Interviewer: The starting design is a nanobody against an IrrE N-terminal-like domain-containing protein from Pakpunavirus, with each chain numbered sequentially.

Target: MYFSRDADVKYADTFSVKLFIGGDISVVKQTCREFCMEKGLCVTVDPTTFIYTGGEEQGAVIGFINYPRFPAEASHLQSLAEELGHMLMNRCFQKSFTVQGPYTTSYHSRITE

Starting design: QVQLQESGGGLVQAGGSLRLSCAASGTSYRIDTMGWYRQAPGKERELVASITRGGSTFYADSVKGRFTISRDNAKNTVYLQMNSLKPEDTAVYYCAVGLDRRSFPGFLDVYWGQGTQVTVSS

Predicted structure:
Amino acid sequence: MYFSRDADVKYADTFSVKLFIGGDISVVKQTCREFCMEKGLCVTVDPTTFIYTGGEEQGAVIGFINYPRFPAEASHLQSLAEELGHMLMNRCFQKSFTVQGPYTTSYHSRITE
Amino acid sequence: QVQLQESGGGLVQAGGSLRLSCAASGTSYRIDTMGWYRQAPGKERELVASITRGGSTFYADSVKGRFTISRDNAKNTVYLQMNSLKPEDTAVYYCAVGLDRRSFPGFLDVYWGQGTQVTVSS
């Protein structure tokens, strides 16, 4: 028998939300640790480089997966991503972040001060 | 190259006060956010306080009511008044500034000072 009868496979709808922000990866990771401790969730943190006309910036992609062990509505993951995005803007000295949801992508910025 | 000149650190007894200063120079880019991070031995670097060009402030919960951040936009200088200091405030304090390059809105290029030691004895 190649599979254990004790194997438990759980399913959920496939979608994800990704949060894109500039900043120092160590600050991003520490902020995510605090956020996940408070909320009770798991996120992925991937360093990335934003490359554009005339420049580049270091930052991160934070992934919110619809985990079958903790299934959620897409709107709930979107709301969590937005909350974390605002926290990261403050912690990373940034003016904006982008949330890529399953159907739409939203740009969030503070008003020019 | 932007240059950050930090001053005001040192050794102080618990309950005392220190005032940190950080002057930014050497750039034509607009300086938006300025602030202070700290790192104690064996801990991650954390934001202590920040202030935007428009004057909006943020404080870590551990320093609220004891620390006050301010800035002088004409001098590109940020100040951190630290009152009622505790041994737990002992750390290297790093000035940080975010430069608005305007070539891609929404990003700030963040530069760090070399850090200044603050030691609070009990």
């Amino acid at each position: 028998m190649y599979f254990s009868r004790d194997a438990d496979v759980k399913y959920a709808d496939t979608f994800s939300v990704k949060l894109f922000i500039g900043g120092d990866i160590s600050v991003v990771k520490q902020t995510c640790r605090e956020f996940c401790m408070e909320k009770g969730l798991c996120v992925t943190v991937d360093p990335t480089t934003f490359i554009y006309t005339g420049g580049e910036e270091q930052g991160a992609v934070i992934g919110f997966i619809n985990y079958p062990r903790f299934p959620a509505e897409a709107s709930h993951l979107q709301s969590l991503a937005e909350e974390l995005g605002h926290m990261l803007m403050n912690r990373c000295f940034q003016k904006s972040f982008t949330v890529q949801g399953p159907y739409t992508t939203s740009y969030h910025s503070r008003i020019t001060e | 190259q932007v240059q950050l000149q930090e001053s005001g650190g040192g050794l102080v007894q618990a309950g005392g006060s220190l005032r940190l200063s950080c002057a930014a120079s050497g750039t034509s880019y607009r300086i938006d956010t300025m602030g202070w991070y700290r790192q104690a031995p064996g801990k991650e670097r954390e934001l202590v306080a920040s202030i935007t060009r428009g004057g909006s402030t943020f404080y870590a919960d551990s320093v609220k009511g004891r620390f006050t951040i301010s800035r002088d936009n004409a001098k590109n200088t940020v100040y951190l008044q630290m009152n009622s200091l505790k041994p737990e405030d002992t750390a290297v304090y790093y000035c940080a500034v975010g430069l608005d390059r305007r070539s891609f809105p929404g990003f700030l290029d963040v530069y760090w000072g070399q850090g200044t030691q603050v030691t609070v004895s009990s």

How does it sit?

Designer: The structures and binding outcomes here all come from computation, with nothing measured. The binder's Thr33, Tyr37, Leu47, Ser50, Ala96 and Val110 surround the target's Phe93. In CDR3, Phe107 rests on the target's Gly22, Phe50 and Glu57, while Gly106 and Leu108 form backbone hydrogen bonds along target residues Gln94 to Ser96.

Interviewer: Take Gly35 to Leu in CDR1, Gly54 to His in CDR2 and Gly106 to Met in CDR3 together. Is that mutant stronger or weaker?

Designer: Far weaker, by prediction, with no reliable pose. Gly35 and Gly54 lay near the target's Phe93 and Glu113, and Gly106 bonded to its backbone. Added bulk may crowd the interface, but no single substitution can be blamed.

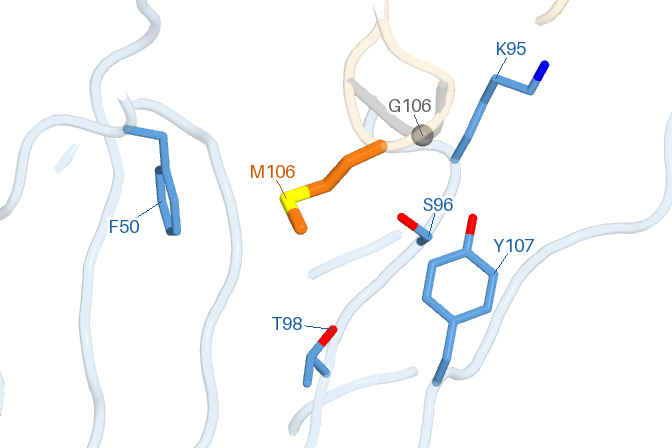
Gly106 to Met near target Lys95 and Ser96, with the old side chain gray, the new one orange and target residues blue. In every panel, a dashed line is a polar contact in that particular model; the text follows the consensus of the predictions, so the two can differ.

Interviewer: What's the likely effect of Phe58 to Asp in CDR2?

Designer: Likely a gain in binding, so this becomes the incumbent. Phe58 only grazed the target's Asn90 and Arg91, and Asp grazes just Asn90. Acid may suit the nearby arginine, but no direct contact explains the gain. Elsewhere, Phe107 picks up the target's Ile21.

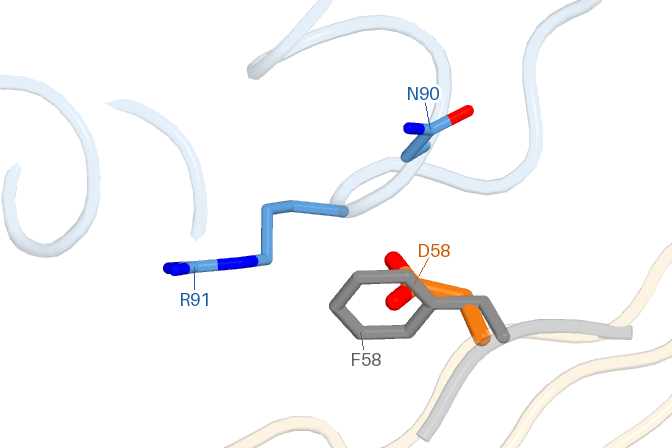
Phe58 to Asp beside target Asn90 and Arg91.

Interviewer: How should Pro105 to Arg in CDR3 rank against the incumbent?

Designer: Below it, as predicted. Arg keeps proline's contacts with the target's Tyr52 and Ser96, but Gly106 loses its bond to that serine and Phe107 leaves the target's Ile21. Proline may brace this loop conformation.

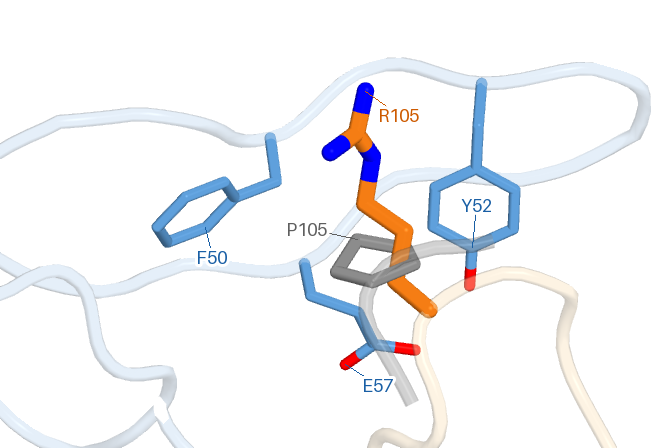
Pro105 to Arg near target Phe50, Tyr52 and Glu57.

Interviewer: Is Thr33 to Lys in CDR1 stronger or weaker?

Designer: Neither: it is predicted to be about on par, and Thr stays. Both touch the target's Phe93. Lys trades a hydrogen bond with the target's Arg110 for one with its Gln94 backbone, and brings like charges together. These effects may cancel.

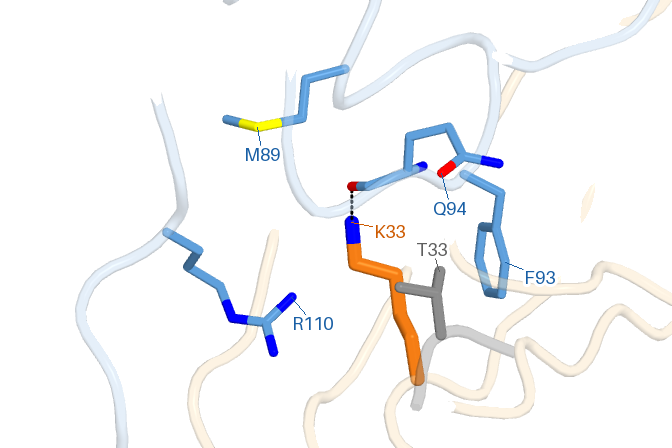
Thr33 to Lys among target Phe93, Gln94 and Arg110.

Interviewer: What would Arg53 to Lys in CDR2 do?

Designer: Likely no real change in binding, so Arg stays. It has no consistent target contact, and Lys, with the same charge, only brushes the target's Glu113.

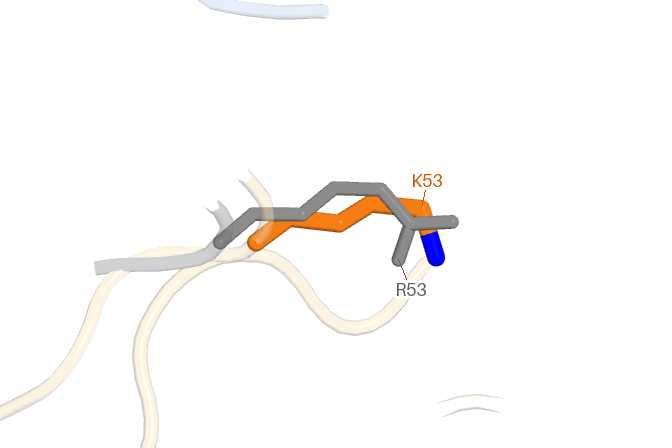
Arg53 to Lys, with no target residue close enough to draw.

Interviewer: Where does Gly106 to Leu rank?

Designer: Below the incumbent in predicted binding. Leu leans on the target's Lys95 but gives up glycine's backbone bonds to Lys95 and Ser96. In this loop arrangement, the side chain seems to obstruct that pairing.

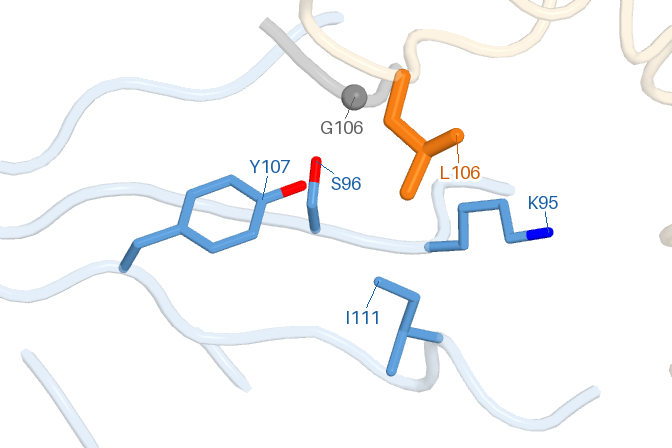
Gly106 to Leu beside target Lys95 and Ser96.

Interviewer: Stronger or weaker with Thr52 to Val in CDR2, plus Phe104 to Ala and Phe107 to Leu in CDR3?

Designer: Weaker, the prediction says. Val still touches the target's Arg110, but Ala loses the target's Tyr52 and Leu its Ile21. Reduced aromatic packing is a plausible cause, though the effects can't be separated.

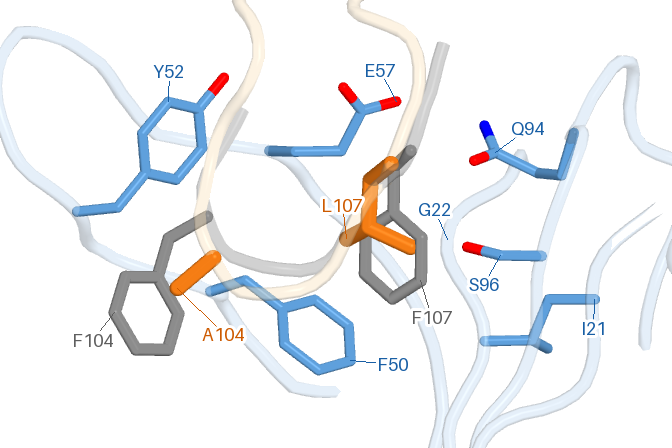
Phe104 to Ala and Phe107 to Leu near target Ile21, Phe50 and Tyr52.

Interviewer: What's the likely effect of Phe107 to Trp?

Designer: Likely a loss in binding. Trp keeps the target's Phe50 and Glu57 but loses its Ile21 and Gly22, suggesting the larger ring doesn't seat as well.

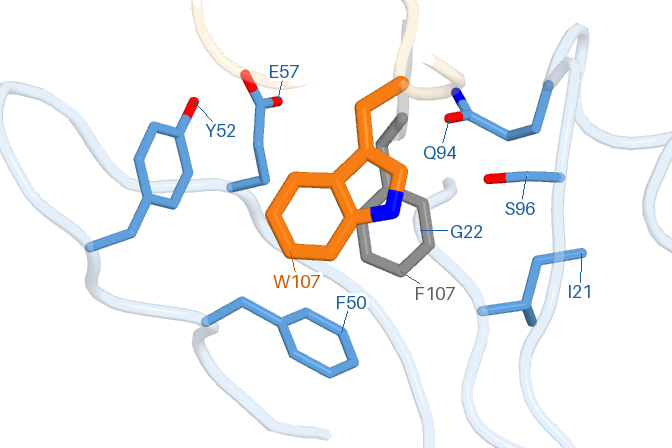
Phe107 to Trp among target Ile21, Gly22, Phe50 and Glu57.

Interviewer: How does Ser103 to Gly in CDR3 rank?

Designer: Lower, as modelled. Ser lay against the target's Tyr52 and hydrogen-bonded to its Glu57. Gly merely skims the tyrosine and may loosen the loop.

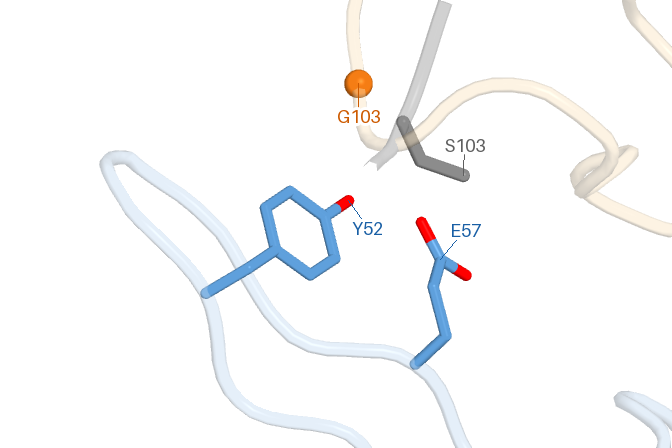
Ser103 to Gly near target Tyr52 and Glu57.

Interviewer: Is Ser50 to Phe in CDR2 stronger or weaker?

Designer: It is expected to be weaker. Phe keeps the target's Phe93 and adds its Asn90, but the binder's Thr52 leaves the target's Arg110 and Pro105 loses its backbone bond. The bulk may shift the binder.

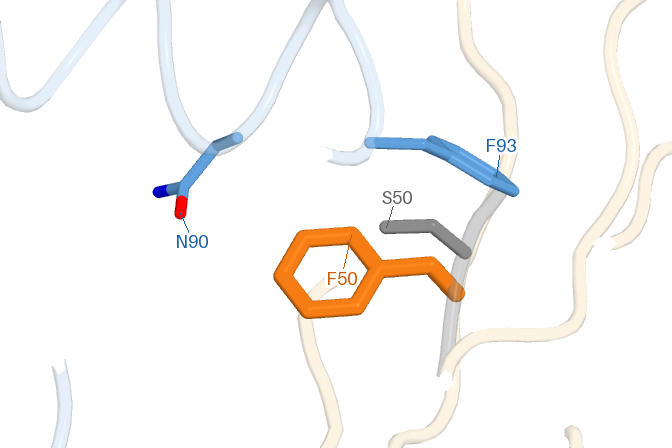
Ser50 to Phe beside target Asn90 and Phe93.

Interviewer: What about Pro105 to Ile, Phe107 to Leu and Leu108 to Tyr, all in CDR3?

Designer: Likely a loss in binding. Ile reaches the target's Phe50 but drops the bond to its Ser96. Leu107 misses the target's Ile21, and Tyr108 keeps its backbone bond to the target's Gln94 without packing there. Any of these could contribute.

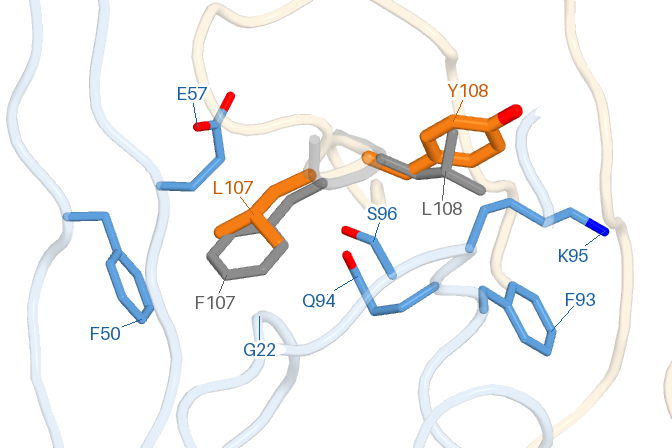
Phe107 to Leu and Leu108 to Tyr near target Phe50, Gln94 and Lys95.

Interviewer: Where does Gly35 to Ile rank?

Designer: Far below the incumbent, with no dependable pose predicted. Glycine probably leaves room for the target's Phe93, which would also fit the earlier mutant containing Leu35.

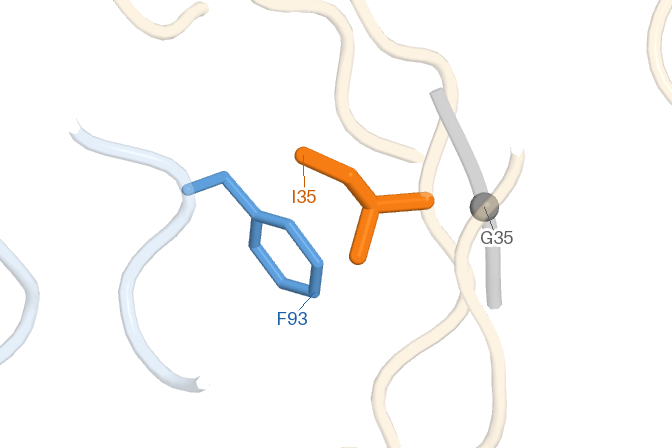
Gly35 to Ile beside target Phe93.

Interviewer: Stronger or weaker with Ser103 to Glu, Pro105 to Arg and Gly106 to Leu together?

Designer: Predicted stronger, making it the new incumbent. The loop rearranges. Arg105 forms a salt bridge with the target's Glu57, while Leu106 moves against its Phe50 and Tyr52 and bonds to Glu57 through the backbone. Glu103 makes no lasting contact. Arg105 and Leu106 were each unfavorable alone, so the gain seems to need a combination.

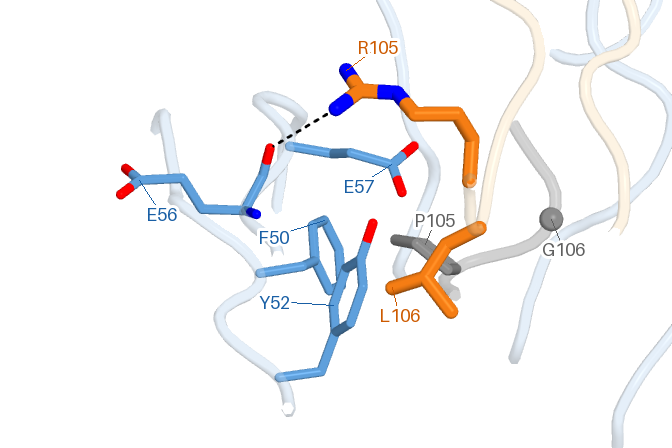
Pro105 to Arg and Gly106 to Leu near target Phe50, Tyr52 and Glu57, with the old binder laid onto the new pose.

Interviewer: What's the likely effect of Leu106 to Phe?

Designer: Likely a large loss in binding. The residue abandons the target's Phe50, Tyr52 and Glu57 for its Ser96 and Tyr107, and Arg105 loses its salt bridge. The ring apparently doesn't fit leucine's place.

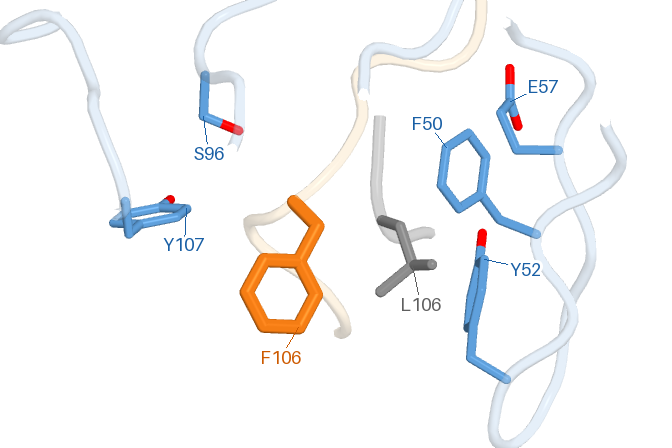
Leu106 to Phe among target Phe50, Tyr52, Ser96 and Tyr107.

Interviewer: How does Thr33 to Lys rank on this background?

Designer: Above the incumbent in predicted binding, and it is carried forward. Lys still touches the target's Phe93 but now bonds to its Asn90 backbone, while the binder's Asp32 switches from the target's Arg110 to Lys95. The rearranged interface may accommodate Lys better, despite the like charge of Arg110.

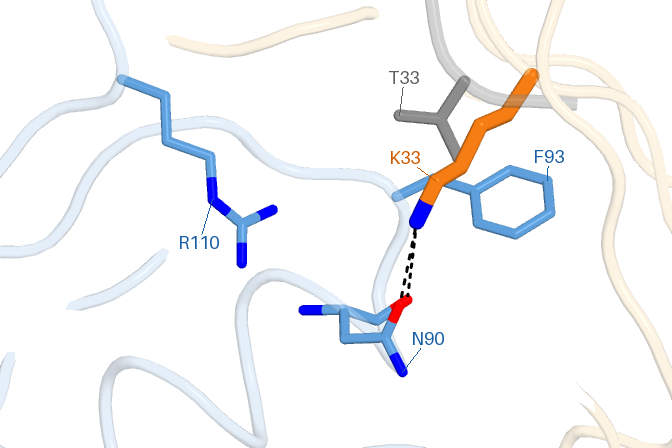
Thr33 to Lys among target Asn90, Phe93 and Arg110.

Interviewer: Is Ala96 to Val, at the base of CDR3, stronger or weaker?

Designer: Far weaker, by prediction, and no convincing pose emerges. Ala just reaches the target's Phe93, so even a small branch may crowd that ring.

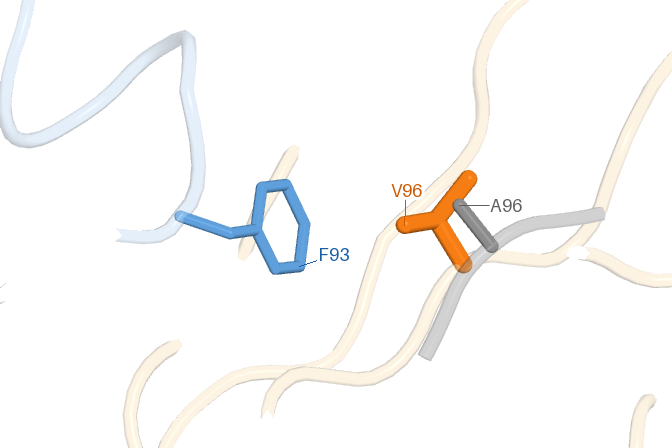
Ala96 to Val beside target Phe93.

Interviewer: What would Phe104 to Gly, Leu106 to Arg and Phe107 to Leu do together?

Designer: Likely cause a large loss in binding. Position 104 had little contact to lose, but Arg106 leaves the target's Phe50 and Tyr52, and Leu107 loses its Ile21 and Phe50. Both forfeit backbone bonds to the target's Glu57. The hydrophobic cluster seems undone, though no one substitution is isolated.

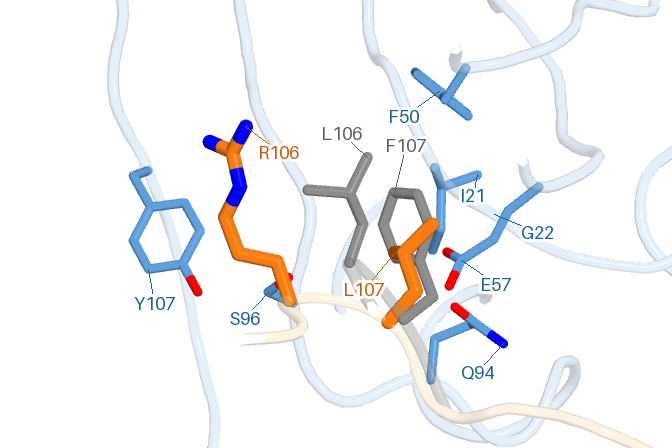
Leu106 to Arg and Phe107 to Leu near target Ile21, Phe50 and Glu57.

Interviewer: Where does Phe107 to Tyr rank?

Designer: Below the incumbent, as computed. Tyr adds a hydrogen bond to the target's Phe20 backbone, but both it and Arg105 stop packing against the target's Glu57. Accommodating the hydroxyl may nudge the loop aside.

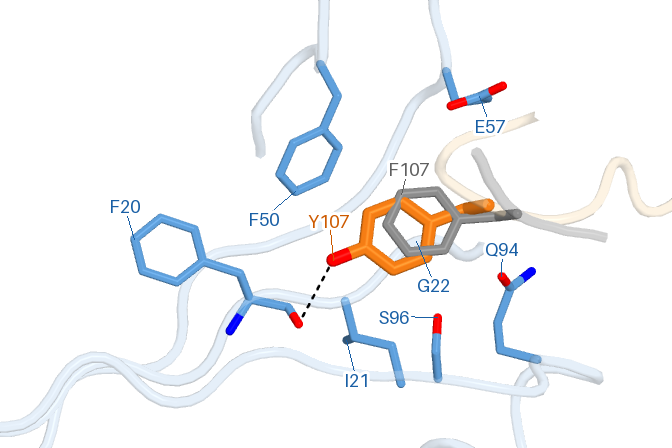
Phe107 to Tyr near target Phe20, Ile21 and Glu57.

Interviewer: Is Arg105 to Asn stronger or weaker?

Designer: Predicted weaker. Short, neutral Asn loses the salt bridge to the target's Glu57 and only grazes its Lys95, suggesting that reach and charge matter in this conformation.

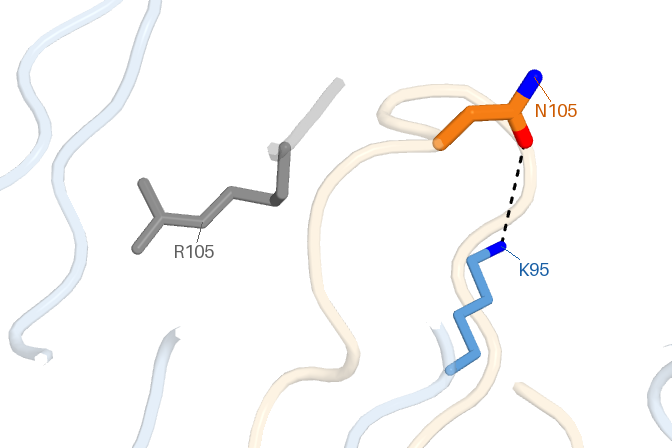
Arg105 to Asn near target Lys95, with the old binder laid onto the new pose.

Interviewer: Which design comes out best?

Designer: The one carrying Lys33, Asp58, Glu103, Arg105 and Leu106. It is predicted to bind far better than the start, with a confidently modelled interface.

Final design: QVQLQESGGGLVQAGGSLRLSCAASGTSYRIDKMGWYRQAPGKERELVASITRGGSTDYADSVKGRFTISRDNAKNTVYLQMNSLKPEDTAVYYCAVGLDRREFRLFLDVYWGQGTQVTVSS

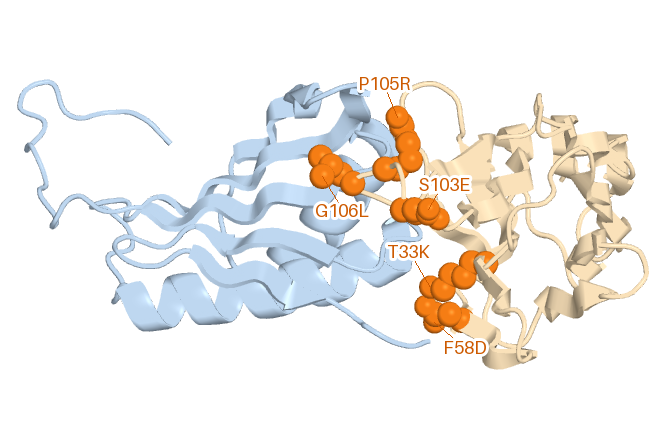
The final complex, with the target pale blue, the binder pale orange and side chains that differ from the start as orange spheres.

Interviewer: So what does this target want from a binder?

Designer: The predictions favor room for the target's Phe93: keep the binder's Gly35, Ser50 and Ala96 small, with Tyr37, Leu47 and Val110 around the ring. They favor Phe107 on the target's Ile21, Gly22 and Phe50, ahead of Trp or Tyr, and Leu108 bonded through its backbone to the target's Gln94.

They also favor Leu106 on the target's Phe50 and Tyr52 and Arg105 paired with its Glu57, introduced together alongside Glu103. Lys33 helps on that background, and Asp is preferred to Phe at binder position 58. Avoid bulk at binder positions 35, 50 and 96, an aromatic ring at 106, and shortening Arg105 once its salt bridge has formed.